User: What surface does this nanobody cover on its target, succinate dehydrogenase assembly factor 2 from Candidatus Legionella polyplacis?

Target: MINSILSKRYRKIKWRCRRGILELDLIFRKFVNNNISLLSNKQLFFFEILINYDDQVLFDWFMGYKFPSDKNIQNIIETININNFIYK

Starting nanobody: QVQLVESGGGLVQAGGSLRLSCAASGYLSSNSIFGWFRQAPGKEREGVAAMSRSGSLQLYADSVKGRFTISRDKGKNTVYLQMDSLKPEDTATYYCAANVIPRPRGRFRQWGQGTQVTVSS

Predicted structure:
Amino acid sequence: MINSILSKRYRKIKWRCRRGILELDLIFRKFVNNNISLLSNKQLFFFEILINYDDQVLFDWFMGYKFPSDKNIQNIIETININNFIYK
Amino acid sequence: QVQLVESGGGLVQAGGSLRLSCAASGYLSSNSIFGWFRQAPGKEREGVAAMSRSGSLQLYADSVKGRFTISRDKGKNTVYLQMDSLKPEDTATYYCAANVIPRPRGRFRQWGQGTQVTVSS
Repeated sequence: MINSILSKRYRKIKWRCRRGILELDLIFRKFVNNNISLLSNKQLFFFEILINYDDQVLFDWFMGYKFPSDKNIQNIIETININNFIYK
Repeated sequence: QVQLVESGGGLVQAGGSLRLSCAASGYLSSNSIFGWFRQAPGKEREGVAAMSRSGSLQLYADSVKGRFTISRDKGKNTVYLQMDSLKPEDTATYYCAANVIPRPRGRFRQWGQGTQVTVSS
């Protein structure tokens, strides 16, 4: 069934969202808890790419110290930030 | 520290329009998010609209989609909420908010004092 394939994919994502930097761990956990089932296929694809980056790269991007060259990666970062802002 | 000052609230008949303004002063990072929240008496504060600092992304609550528009002045730290086709259900205190520090440490929304919007039937 499609639900069991999607459930395995979501468990892998949730596991990869555990980070060694607390700020990242909180950002990803909040976003995934509220949004993972609502992401489009394109958003989910780039989210999976995003979480494969190492912690220092992600920290610099989320804090605004550096910016990714890929517009799709920048878009998913901004999507995470705006969703985490509006929802508790 | 960022200070946020809302203006533009008032009394309006159903179907009418209002434009709220939020002036921000102080430091805001390039990753700052601006948004509007509202709180009706006896209810929890809820998100209404938000936008990225660049203006490239906007997010709206389902209850206001197609009626409300968030925008900003280029070159100013001023954010607007255009409210059209207002309904009595939109009656609330409206608050401007900014994510003052996008980093989780010290991570909190800075709030304005609020402006009242009352929509009569």

Model: Mainly a helical face bearing the target's E78, N81, I82, F85 and I86, plus the stretch around F62 and a patch near E23. Numbering runs sequentially along each chain, without an antibody scheme. All structures and binding outcomes here are computed, not measured.

User: The opening round mutates the binder's CDR3 with R105N. What happens?

Model: Predicted binding is stronger, making this the working design. Neither side chain holds a steady contact, but the binder's I101 now meets the target's E23, while P102 and F108 reach the target's L26. The benefit may come from the loop resettling.

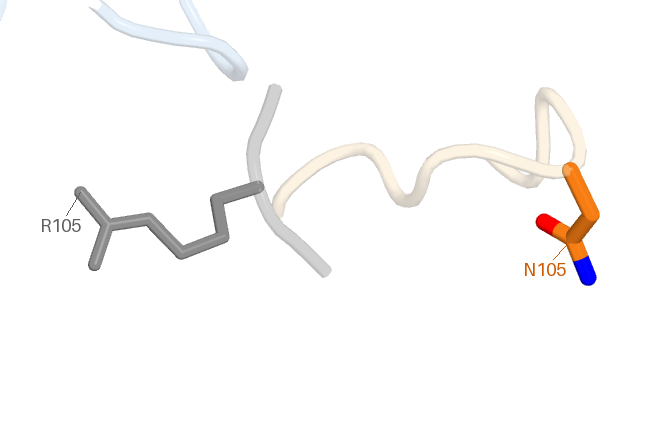
R105N with the old binder laid onto the new pose, in close-up colours of gray for old, orange for new and blue for target residues, none near enough to appear here. Dashes in these pictures mark polar contacts in a single prediction; the description keeps to bonds found in a majority of the models.

User: What about G35R in CDR1?

Model: It ranks far lower and is dropped. Glycine only grazes the target's F85, and the arginine variant has no reliable pose. A long, charged side chain probably cannot fit there.

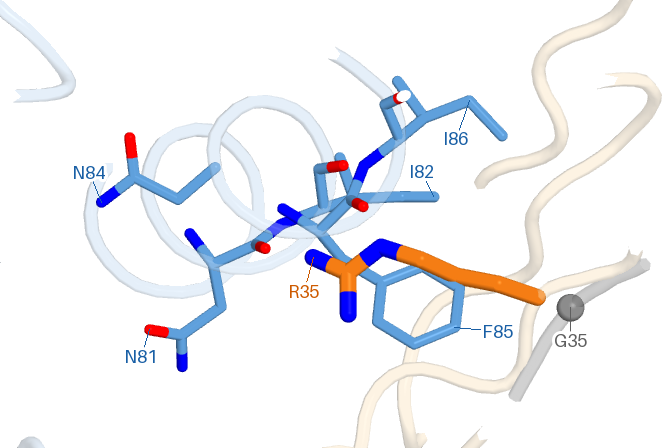
G35R laid onto the earlier pose, near target I82, F85 and I86.

User: And A50F, S56E and Q58M together in CDR2?

Model: This is expected to be a much weaker binder, so none is kept. Originally, A50 nestles against the target's I82, F85 and I86, S56 hydrogen-bonds to E78, and Q58 brushes I82. No convincing pose remains. Crowding at 50 or repulsion between the glutamates could be responsible.

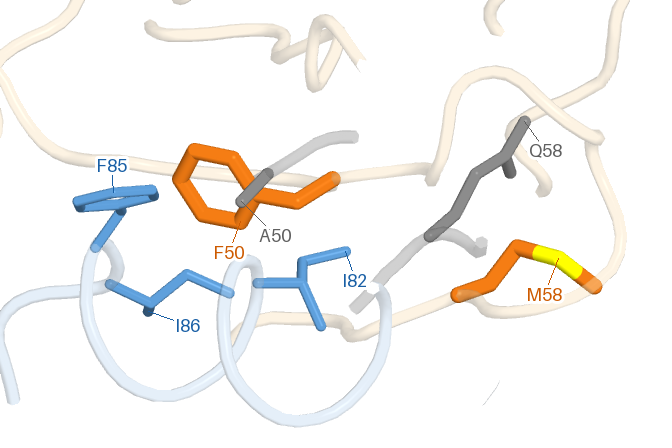
A50F and Q58M beside target I82, F85 and I86.

User: How do N99L and G106R fare in CDR3?

Model: The pair is predicted to improve binding and joins the working design. Leucine keeps asparagine's contact with the target's F85 and adds N81. R106 forms a salt bridge to the target's E23, where glycine had no steady partner. Both nonpolar packing and charge pairing could contribute.

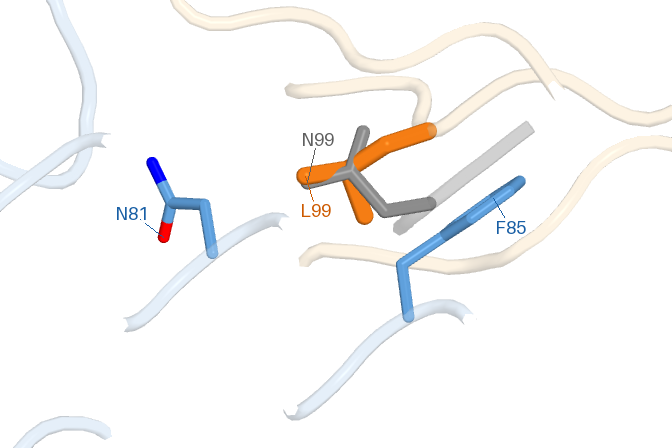
N99L beside target N81 and F85.

User: What does a round with A50F, L99Q and R107F give?

Model: Predicted binding is much weaker, and the working design stands. F50 touches the same residues as alanine, but the binder's F37 loses the target's F85 and I86, suggesting crowding. Q99 gives up N81. F107 retains I27 but loses arginine's contact with M63 and hydrogen bonds to N81 and the F62 backbone. The blame cannot be divided.

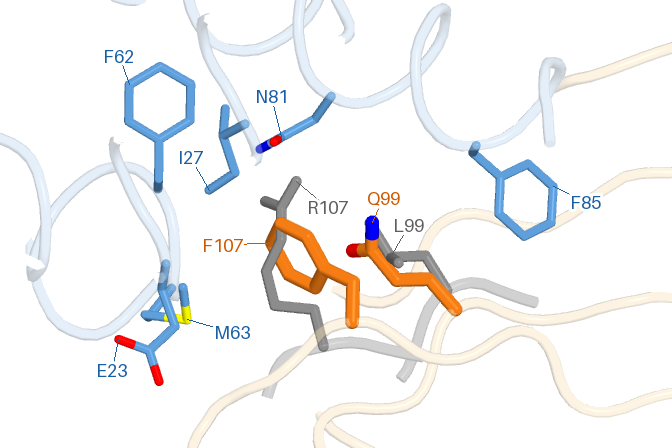
R107F and L99Q among target I27, F62, M63, N81 and F85.

User: What about I33V, S52T and I101P, one in each CDR?

Model: The variant ranks higher, and all three carry forward. V33 retains the target's N81, I82 and F85, and P101 retains M63. Threonine's extra methyl may explain why T52 rests against I82, which serine only skimmed. The binder's S29, N31 and S54 gain hydrogen bonds to M63, N81 and E78 respectively, while R106 and R107 lose packing. The credit belongs to the set.

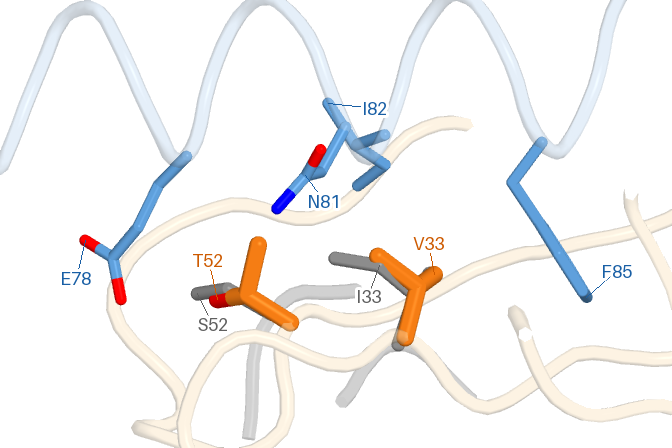
I33V and S52T beside target E78, N81, I82 and F85.

User: Then S56G, N105G and R107L?

Model: Predicted binding is about the same, so they are not adopted. G56 loses serine's hydrogen bond to the target's E78, which therefore looks dispensable. Position 105 stays free of steady contacts, and L107 merely grazes the target's L26, where R107 now has no lasting partner.

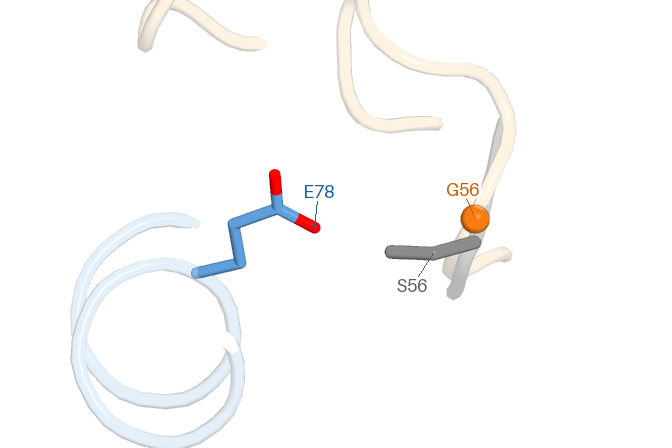
S56G beside target E78.

User: How about P102S, R107L and R109N, all in CDR3?

Model: They are predicted to impair binding and are discarded. S102 loses proline's contacts with the target's E23, L26 and I27. N109 still touches F85 but lacks arginine's hydrogen bonds to the F85 and Y87 backbone. L107 gains M63 and a backbone hydrogen bond to E23, apparently too little to compensate.

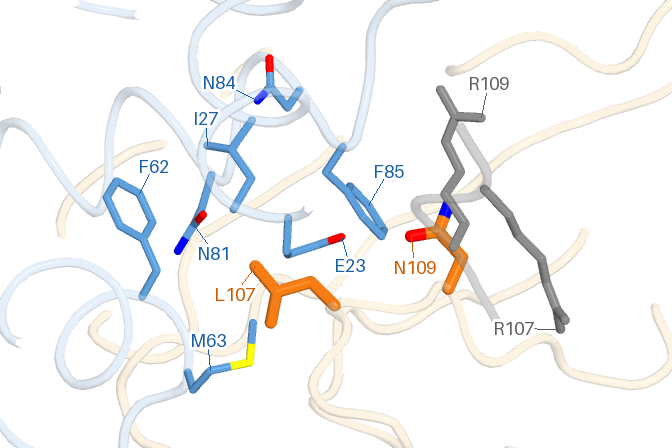
R109N and R107L near target E23, M63 and F85.

User: And the combination S56G, R107L and R109N?

Model: It ranks far lower and is set aside. G56 loses the target's E78, L107 hardly touches anything, and N109 again forfeits the backbone bonds. Since S56G and R107L were tolerated alongside N105G, suspicion falls on R109N. Arginine's reach and hydrogen-bond donors seem to outweigh its proximity to the target's positive K30.

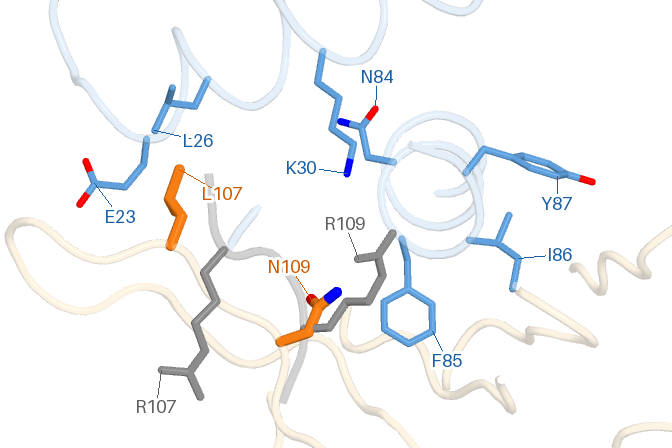
R109N and R107L near target L26, K30, F85 and Y87.

User: What follows from S30F, A97Y and P102N?

Model: A much weaker binder is expected, so the working design stays. F30 expands serine's glancing touch on the target's F67 into packing with F67, P68 and I77, and Y97 meets F85 as alanine did. However, N102 abandons E23, L26 and I27, and the binder's N31 loses its bond to Q74. Added bulk may displace the loops, or losing proline may loosen CDR3.

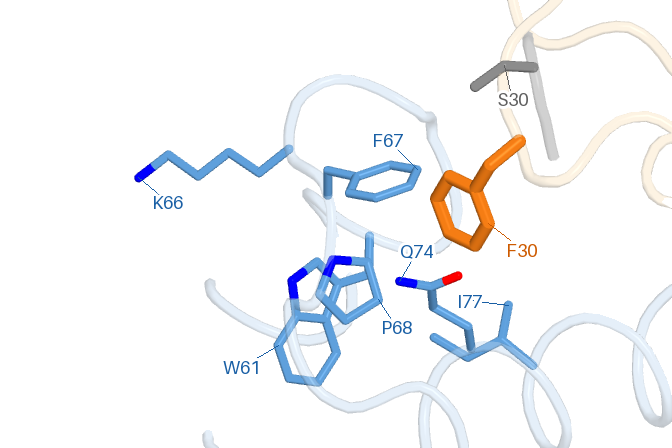
S30F near target F67, P68 and I77.

User: What does Q58I do alone?

Model: The ranking is essentially unchanged, and Q58 stays. Both side chains only brush the target's I82, so a more hydrophobic one probably has little to bury.

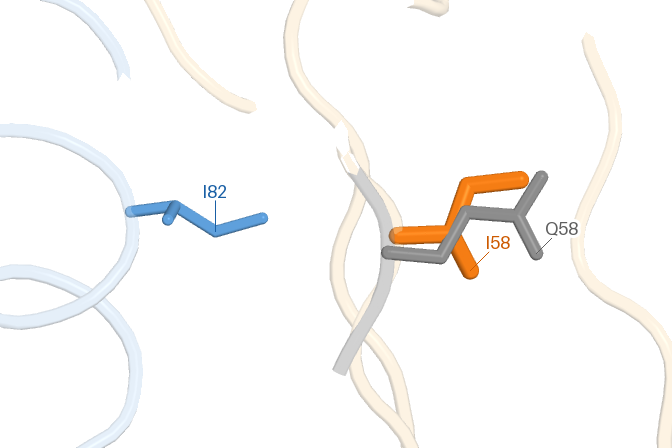
Q58I beside target I82.

User: And S29G, F108Y and R109D?

Model: Predicted binding is far weaker, and they are left behind. All three positions lose steady contact: S29 with the target's M63 backbone, F108 with L26, I27, K30 and N84, and R109 with F85 and Y87. Aspartate might seem suited to the nearby K30, but no salt bridge appears, and it cannot donate arginine's hydrogen bonds.

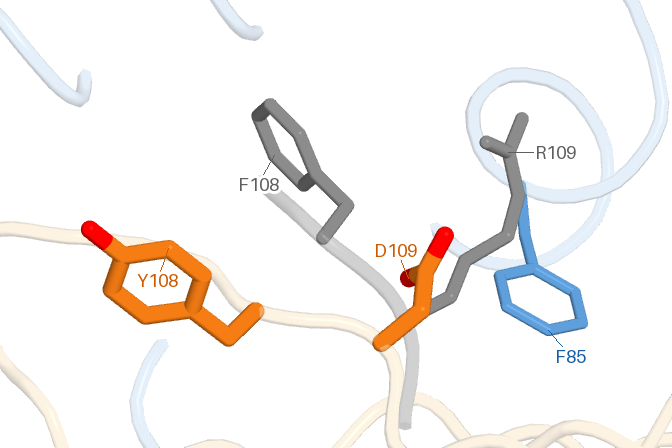
F108Y and R109D near target F85, with the old binder laid onto the new pose.

User: How does a round of N31V, Q58I and F108Y go?

Model: It ranks lower and is not kept. The pose shifts, and V31 loses asparagine's hydrogen bonds to the target's W61 backbone, Q74 and N81. Y108 again loses phenylalanine's contacts, perhaps because its hydroxyl is awkward to bury. Q58I was neutral alone, which points to either or both of the others.

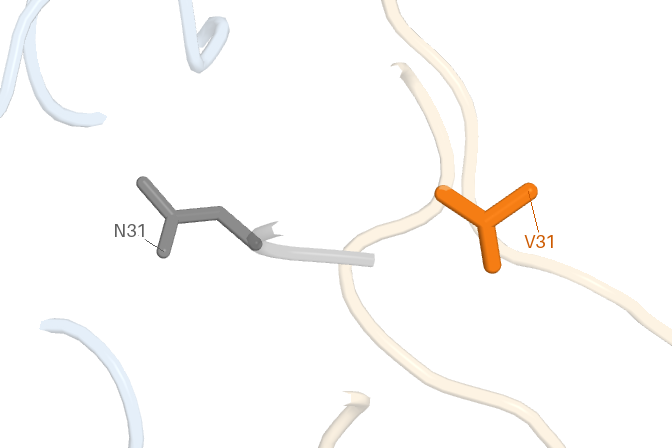
N31V with the old binder laid onto the new pose and no target residue close enough to draw.

User: What about R107L by itself?

Model: Predicted binding holds level, so R107 remains. Neither residue has a steady contact, and a new salt bridge from the binder's R103 to the target's E23 brings no evident gain.

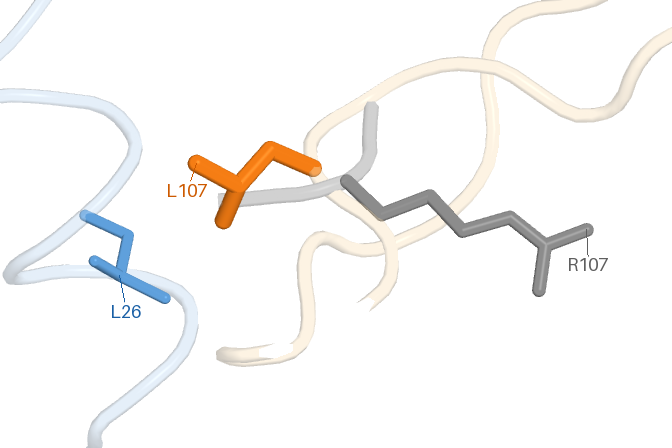
R107L near target L26.

User: And N31Q, G35P and S56A?

Model: They are predicted to impair binding severely and are dropped. With no trustworthy pose, the new contacts are unknown. Glutamine may be too long for N31's hydrogen bonds, and proline could distort the strand beside the target's F85. Losing S56's bond to E78 seems a lesser concern, as it was tolerated earlier.

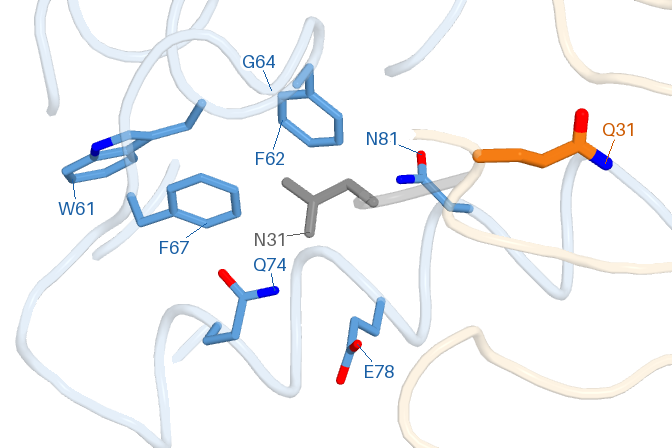
N31Q laid onto the earlier pose, near target W61, Q74 and N81.

User: What happens with A50R?

Model: This is expected to be a weaker binder, so alanine stays. Arginine keeps the target's I82, F85 and I86 and adds a hydrogen bond to the I82 backbone. Yet the binder's T52 loses I82, and L57 loses E78 and T79. A bulky, charged group on this hydrophobic patch probably pushes its neighbors away.

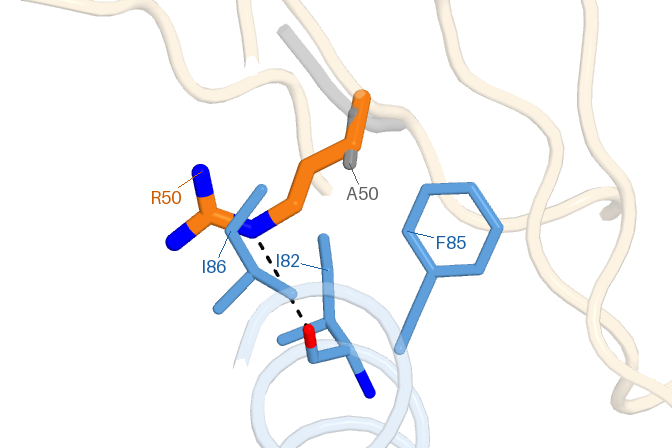
A50R against target I82, F85 and I86.

User: Which design is best overall, and what does this target want?

Model: The best carries I33V, S52T, N99L, I101P, R105N and G106R. It ranks far higher than the start, with a confidently predicted interface.

Final nanobody: QVQLVESGGGLVQAGGSLRLSCAASGYLSSNSVFGWFRQAPGKEREGVAAMTRSGSLQLYADSVKGRFTISRDKGKNTVYLQMDSLKPEDTATYYCAALVPPRPNRRFRQWGQGTQVTVSS

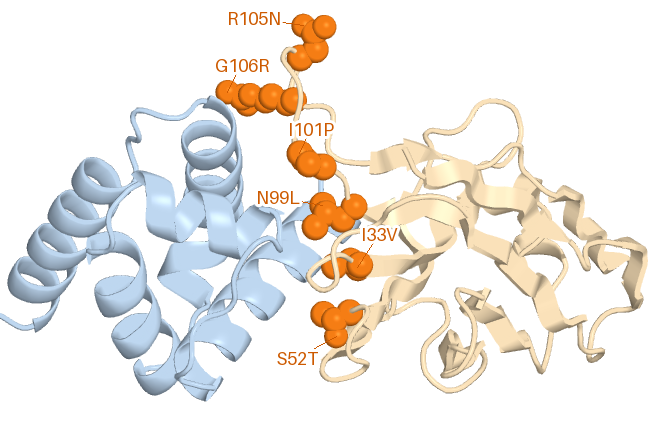
The final complex, with the target pale blue, the binder pale orange and changed side chains as orange spheres.

The predictions favor covering the target's I82, F85 and I86 with the binder's largely nonpolar V33, F37, A50, T52 and L99, while keeping positions 35 and 50 small. They favor P102 and F108 against the target's L26 and I27, and hydrogen bonding from N31 to W61, Q74 and N81 and from R109 to the F85 and Y87 backbone. Much of this evidence comes from combined mutations.

Binder positions 56, 58, 105 and 107 look more forgiving. The changes to avoid, by these predictions, are arginine at 35 or 50, and probably phenylalanine at 50, tyrosine at 108 or replacing N31, P102 or R109.